Tuning an antibody against Beggiatoa acyl carrier protein

The surface this antibody Fv covers on the acyl carrier protein from Beggiatoa is made of helices and their neighbouring loops, where acidic side chains lie among aromatic and small hydrophobic ones. Nothing here is measured: every structure and every effect on binding is a prediction.

Target: MSLTADDVLHTLNLLLKPEGIVLDPKKLHYQIVGDLFEEHDAGDEFVGQVLRQYQIKPQGWLEVDTIQELIDFIVQEKNTTHT

Starting design: VH: QVQLVQSGAEVKKPGSSVKVSCKASGGDFSTQLIGWVRQAPGQGLEWVGSVRPIFGKTNYARKFQGRVTITADKSSNIAYMELTSLRFEDTAVYYCARVRRLYRALPDGVHAALTLVWGQGTTVTVSS VL: QSALTQPPSASGSPGQSVTISCTGTYNDIGRYNYVSWYQQHAGKVPKLMIFEVSERPSGVPDRFSGSKSGNTASLTVSGLQAEDEADYYCSSYDFSLKQIVFGGGTKLTVL

Predicted starting complex, target first:
Amino acid sequence: MSLTADDVLHTLNLLLKPEGIVLDPKKLHYQIVGDLFEEHDAGDEFVGQVLRQYQIKPQGWLEVDTIQELIDFIVQEKNTTHT
Amino acid sequence: QVQLVQSGAEVKKPGSSVKVSCKASGGDFSTQLIGWVRQAPGQGLEWVGSVRPIFGKTNYARKFQGRVTITADKSSNIAYMELTSLRFEDTAVYYCARVRRLYRALPDGVHAALTLVWGQGTTVTVSS
Amino acid sequence: QSALTQPPSASGSPGQSVTISCTGTYNDIGRYNYVSWYQQHAGKVPKLMIFEVSERPSGVPDRFSGSKSGNTASLTVSGLQAEDEADYYCSSYDFSLKQIVFGGGTKLTVL
Repeated sequence: MSLTADDVLHTLNLLLKPEGIVLDPKKLHYQIVGDLFEEHDAGDEFVGQVLRQYQIKPQGWLEVDTIQELIDFIVQEKNTTHT
Repeated sequence: QVQLVQSGAEVKKPGSSVKVSCKASGGDFSTQLIGWVRQAPGQGLEWVGSVRPIFGKTNYARKFQGRVTITADKSSNIAYMELTSLRFEDTAVYYCARVRRLYRALPDGVHAALTLVWGQGTTVTVSS
Repeated sequence: QSALTQPPSASGSPGQSVTISCTGTYNDIGRYNYVSWYQQHAGKVPKLMIFEVSERPSGVPDRFSGSKSGNTASLTVSGLQAEDEADYYCSSYDFSLKQIVFGGGTKLTVL
């Protein structure tokens, strides 16, 4: 079964639940990752937590500003076949 | 591949104001982080401040607080830096830059980096 | 006064190695790995040479290397060439100021 954007959004909300944060699915295209948190490095740690959750080891550097970009990257990466 | 193109050189008198523009092309301007850096003749690079256009959120270096205003026009994809009460010491090249946030996963955890993509610079000369 | 301290100049002969230091605090260099290095030739815009302390962007020769120990980052230019003559700036993110900060710059002369 292919991973969907809604599957990823659900997982992100589970990871954010201890922080008291629920993502608005209508605002993902302009929700900046770092702006979810008071401390700048908490956004970086969240990206790391998500990448670990999906066991993603990207080739090279991932550029992400918004939650939608993070979701799209995960969906693309997990639906791509590799050896 | 965001490209940044800045307005032309300015000559201003002490006590006046200057407004430098920075037009971005490529990517989604509204969610980018646009910073400003200046460099006086023979001097180093100095951070001025930044804006994220989508909500106009700004952050200014303490040295410029009260004299600088950084804005963005989402409809034209232009960021602006206005500096008021100009002094001779404000003579400098003013760069806009896109701040990139990069991530990768390594065995020891996630690594994050910040890099700048620079505009061509705008020379502001304050002269009587 | 720049937030990060660099020597104002450095020099070396062709083929030699030169190391440029960049000293800050726990809040800008020590805690995390956001150090970058920029090369600037006279009259040109700065060019990214190193990011995340030691990473080279595509197209930067491997004779440019970076490292960090405690609150001091270092850029090493080995196999020095004439075109390496430029100003070099370190930068990082200061978590106390929540801003990008720069070193004062180092003028590298190739003798």

Numbering is sequential along each chain, and binder residues are marked heavy or light. At the start, CDR-H3 meets target D44 and the loop from W61 to D65, while CDR-H1 and CDR-H2 cover target Y30 and I32. The light chain reaches target H40, D41, D44 and W61. Each variant is made from the best design so far, the parent, and compared with it.

1. Is heavy R52K neutral for predicted binding? Result: No, it is detrimental. In CDR-H2, lysine still rests against target I32, but the salt bridge moves from target D65 to D35. Heavy T31 also loses target I32, and light R31 its bridge to target D41. Keeping the charge is apparently not enough.

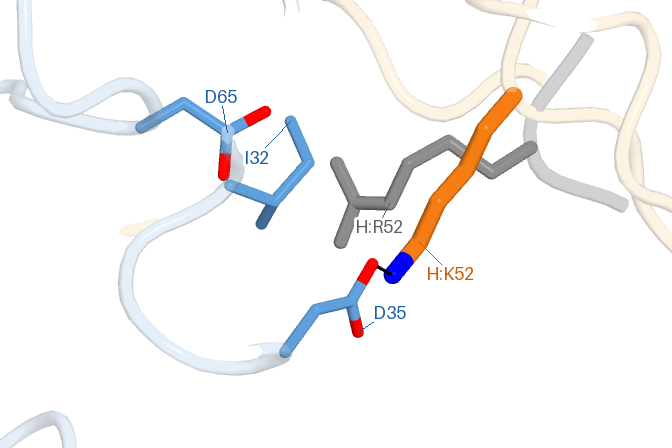
Heavy R52K, with the old side chain gray, the new one orange, and target I32, D35 and D65 blue. In every panel, a dashed line is a polar contact in that particular model; only those that persist from model to model count as bonds in the text.

2. How does heavy R52W/A112L affect the computed favourability of binding? Result: It falls sharply. In the parent, the arginine pairs with target D65 and the CDR-H3 alanine sits against target D44. The variant cannot be placed reliably, so lost charge and added bulk are only possible causes.

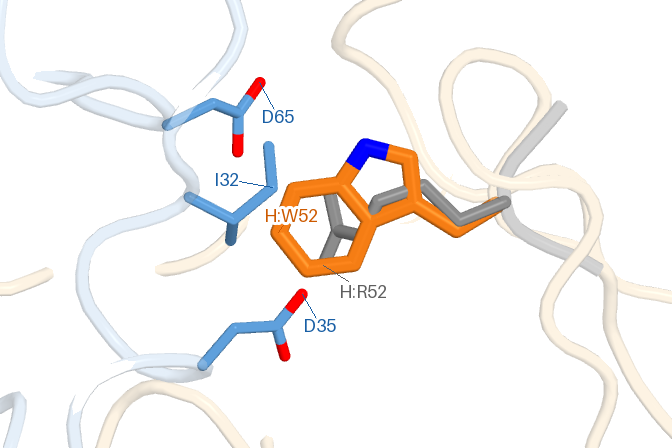
Heavy R52W laid onto the parent's pose, with target I32, D35 and D65.

3. Does heavy R101A/A113M reduce predicted affinity? Result: Yes, greatly. These CDR-H3 edits remove a salt bridge to target D44 and enlarge a small residue lying against target W61. No trustworthy arrangement emerges, and either edit could be responsible.

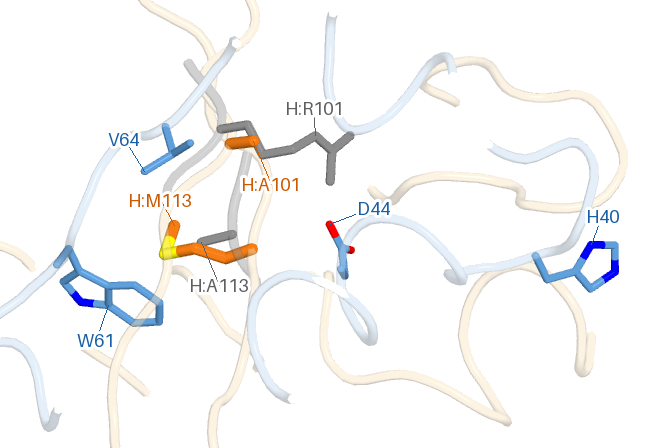
Heavy R101A/A113M with target H40, D44, W61 and V64.

4. Is heavy R101M a neutral change? Result: No, it is predicted to be detrimental. Methionine is long and flexible like arginine, but cannot form the salt bridge to target D44. Its own contacts are uncertain, though this lone edit suggests that the charge matters.

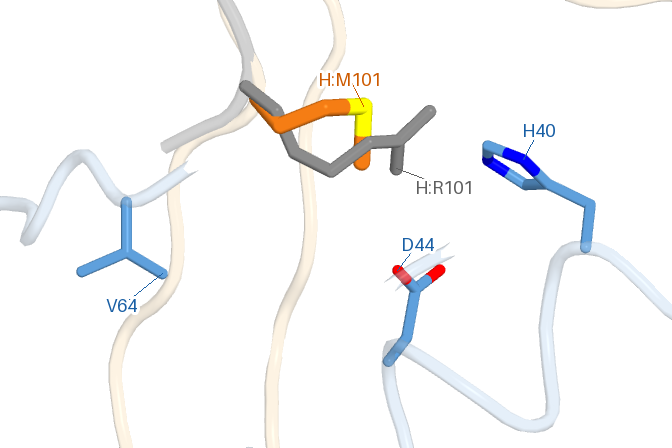
Heavy R101M with target H40, D44 and V64.

5. What does heavy R98Q/R100G do to the modelled favourability of binding? Result: It drops steeply. Both CDR-H3 arginines pair with target E63 in the parent, and heavy R98 also with target D65. The new complex is uncertain, but removing both charges plausibly leaves this acidic loop poorly matched.

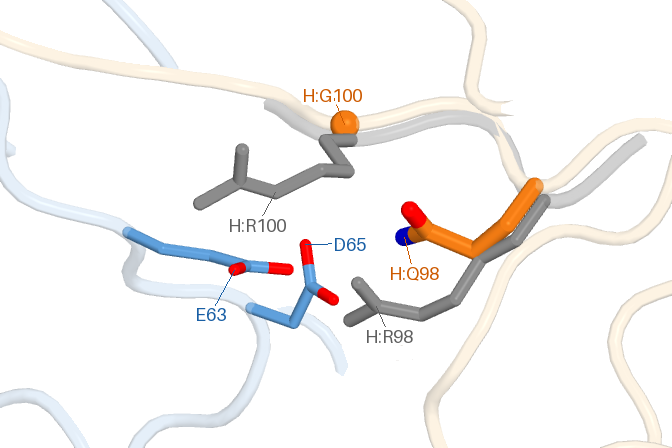
Heavy R98Q/R100G with target E63 and D65.

6. Does heavy R104G/H111R reduce predicted affinity? Result: No, it raises it greatly, and this variant becomes the parent. Two CDR-H3 positions trade roles: heavy G104 only grazes target W61, where arginine had packed, while heavy R111 lies against the ring that histidine hardly reached. Light R31 loses its bridge to target D41. Arginine's flat, charged tip suits tryptophan and may approach better from here, but the two edits cannot be credited separately.

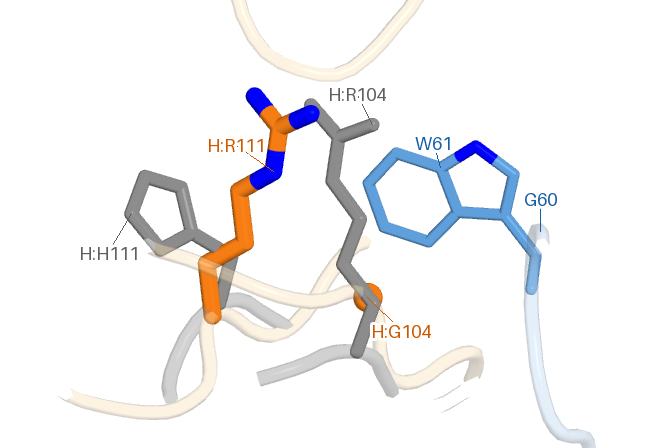
Heavy R104G/H111R with target G60 and W61.

7. Is heavy Y103I/light F51Y neutral for expected binding? Result: No, it is highly detrimental. The parent's CDR-H3 tyrosine hydrogen-bonds to target D44, nestles against V47 and V64, and pairs backbones with L62. Light F51, in the framework, touches target W61. Losing the tyrosine's ring and hydroxyl is a plausible cause, but the edits come together and the new geometry is unresolved.

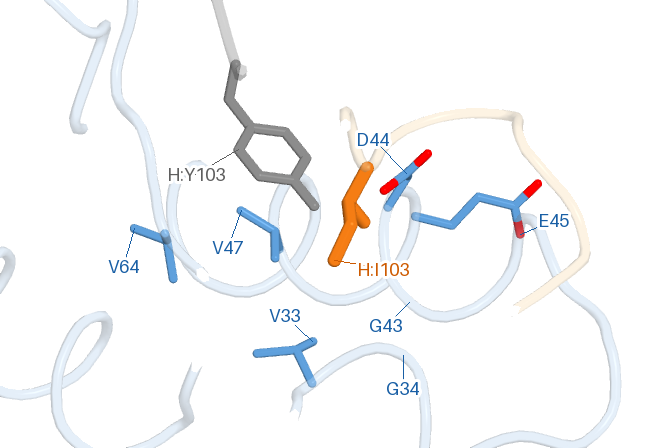
Heavy Y103I laid onto the parent's pose, with target residues including D44, V47 and V64.

8. How is the computed favourability of binding affected by heavy I54L/G104R? Result: It goes far down. Leucine keeps the CDR-H2 contact with target Y30. The restored arginine returns to target W61, while heavy A113 loses that ring and heavy A105 replaces heavy V110 against target L51. CDR-H3 may be settling less well.

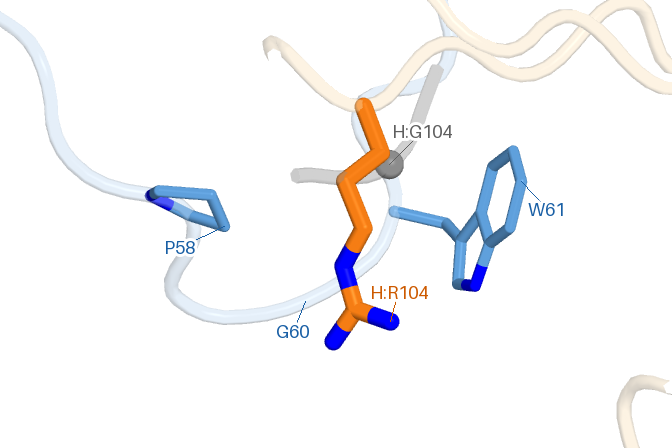
Heavy G104R with target P58, G60 and W61.

9. Does heavy L102D/G104Q lower predicted affinity? Result: Yes, by a wide margin. The CDR-H3 leucine lies against target W61 and E63. Aspartate keeps those neighbours and adds target L62, but brings a negative charge close to E63. Repulsion probably contributes, as may the glutamine, which now presses on target W61.

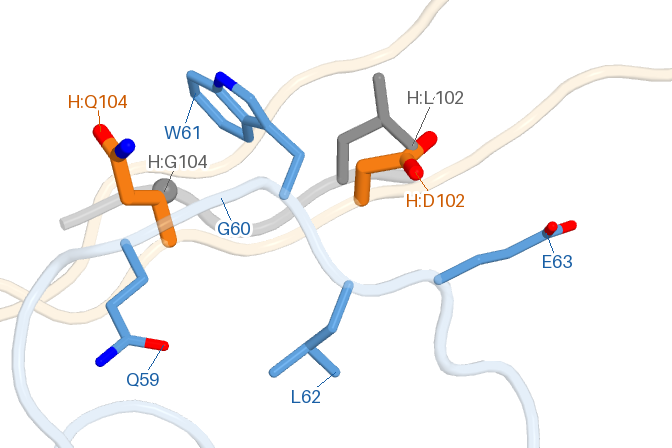
Heavy L102D/G104Q with the target loop from Q59 to E63.

10. Is heavy R111Y neutral as far as modelled binding goes? Result: No, it is detrimental. Both side chains lie against target W61, so the contacts alone do not explain it. The tryptophan may prefer a cation over its ring to another aromatic group.

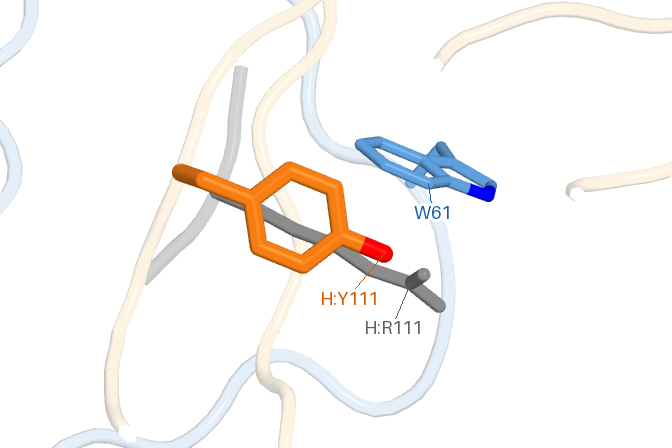
Heavy R111Y with target W61.

11. How does heavy F55Y affect the predicted favourability of binding? Result: It is essentially unaffected, and the parent stays. This CDR-H2 ring exchanges packing against target Y30 for I32 and D35, and hydrogen-bonds to the backbone of target Y30 and I32. Heavy R101 gains a hydrogen bond to target H40. The new bonds may merely repay the cost of shedding water.

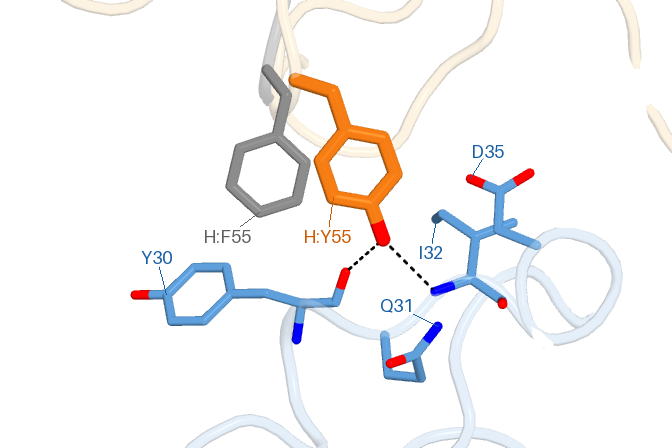
Heavy F55Y with target Y30, Q31, I32 and D35.

12. Does light F95Y/K98R reduce expected affinity? Result: No, it raises it, and both CDR-L3 edits are carried forward. Tyrosine keeps the contact with target H40, while arginine brushes target E38 and H40 where lysine had no lasting partner. Heavy V110 moves from target L51 to P58. These small differences offer no clear explanation and single out neither edit.

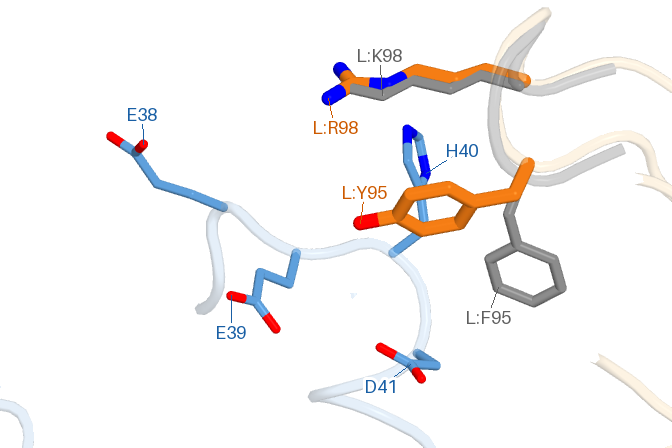
Light F95Y/K98R with target E38, E39, H40 and D41.

13. Is heavy R101K/G104P neutral for predicted binding? Result: No, it is strongly detrimental. Lysine preserves the bridge to target D44, and proline meets target W61. However, heavy P107 loses a backbone hydrogen bond to target K57, and heavy V110 leaves target G48 and P58 for E45. Rigid proline may reshape the loop, though lysine could share the blame.

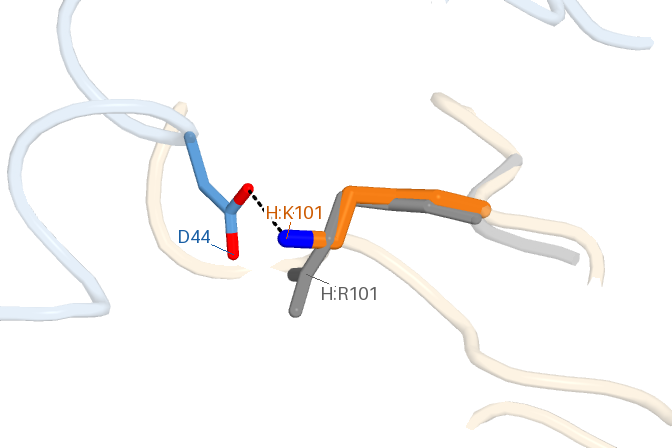
Heavy R101K with target D44.

14. What does heavy A112V do to the computed favourability of binding? Result: It goes up, and the edit joins the parent. Like alanine, valine sits against target D44, while heavy V110 loses touch with target P58. The slightly larger side chain may fill the space more snugly.

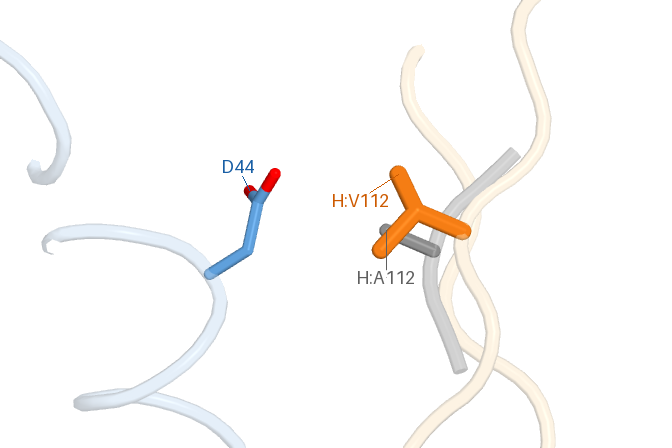
Heavy A112V with target D44.

15. Does heavy R101L/R111E reduce modelled affinity? Result: Yes, severely. Leucine gives up the salt bridge and only skims target D44, while glutamate stays against target W61 with the charge reversed. Both changes probably suit this acidic surface poorly.

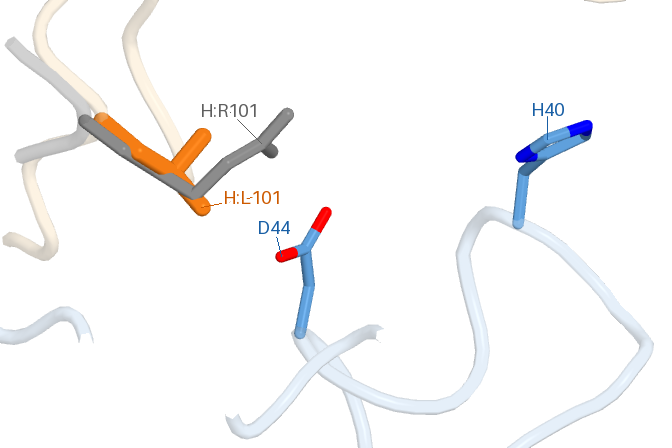
Heavy R101L with target H40 and D44.

16. Is heavy T31N/D108M a neutral change? Result: No, it is predicted to be very detrimental. In CDR-H1, threonine's packing against target I32 and T66 gives way to a faint contact with Y30. In CDR-H3, methionine loses aspartate's marginal contact with target R52. The binder shifts, and light Y32 loses its hydrogen bond to target D41, so the harm may extend beyond the edited sites.

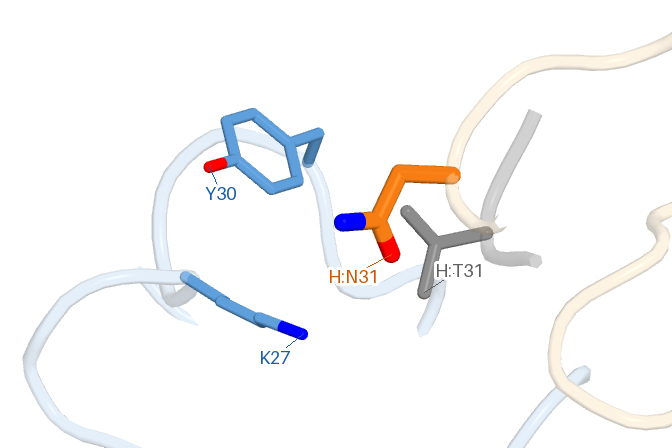
Heavy T31N, with the parent laid onto the new pose, beside target K27 and Y30.

17. How does heavy R52K/A105F affect the expected favourability of binding? Result: It falls a long way. In the parent, heavy R52 touches target I32, and heavy A105 in CDR-H3 touches target K57. The variant has no dependable placement. The lysine edit is unfavourable alone in variant 1, and phenylalanine may add crowding.

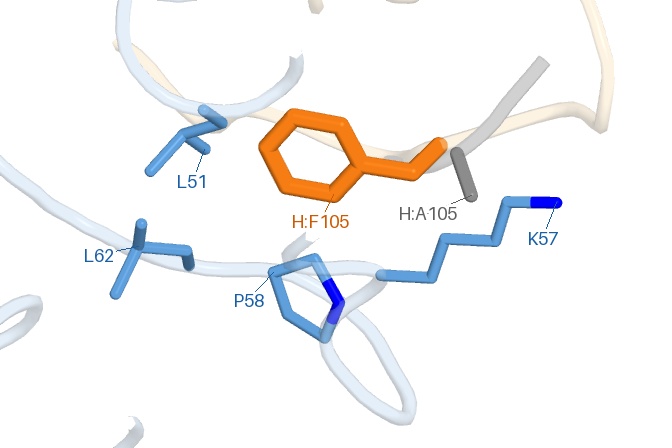
Heavy A105F with target L51, K57, P58 and L62.

The best design is variant 14, which carries heavy R104G/H111R/A112V and light F95Y/K98R. It is predicted to bind far better than the start, with a confidently modelled interface.

Final design: VH: QVQLVQSGAEVKKPGSSVKVSCKASGGDFSTQLIGWVRQAPGQGLEWVGSVRPIFGKTNYARKFQGRVTITADKSSNIAYMELTSLRFEDTAVYYCARVRRLYGALPDGVRVALTLVWGQGTTVTVSS VL: QSALTQPPSASGSPGQSVTISCTGTYNDIGRYNYVSWYQQHAGKVPKLMIFEVSERPSGVPDRFSGSKSGNTASLTVSGLQAEDEADYYCSSYDYSLRQIVFGGGTKLTVL

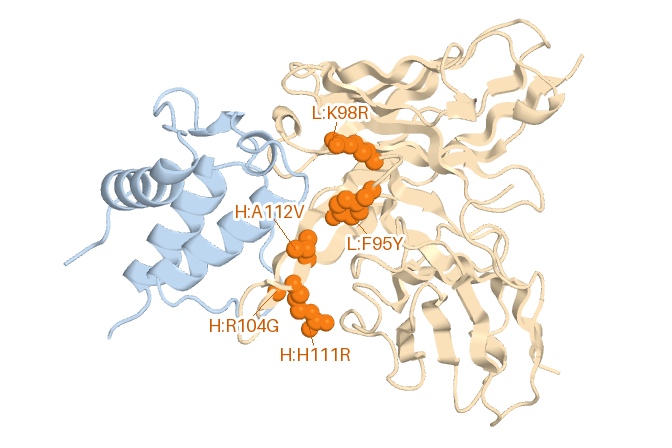
The final complex, with the target pale blue, the binder pale orange and side chains that differ from the start as orange spheres.

Against this target, the predictions favour a positively charged CDR-H3: arginines at heavy 98 and 100 for target E63, and at heavy 101 for target D44. Around that aspartate they favour keeping tyrosine at heavy 103 and placing valine at heavy 112. Target W61 is best served by arginine at heavy 111 paired with glycine at heavy 104, supported by hydrophobic heavy L102, heavy A113 and light F51. At the edges, the favoured design keeps heavy T31 and R52 against target I32, and combines light Y95 with R98 near target H40.

The predictions argue against removing the arginines that pair with acids, or assuming that lysine can replace them. Acids at heavy 102 or 111, anything larger than glycine at heavy 104, and bulky residues at heavy 105, 112 or 113 also look risky, though that evidence comes only from paired edits.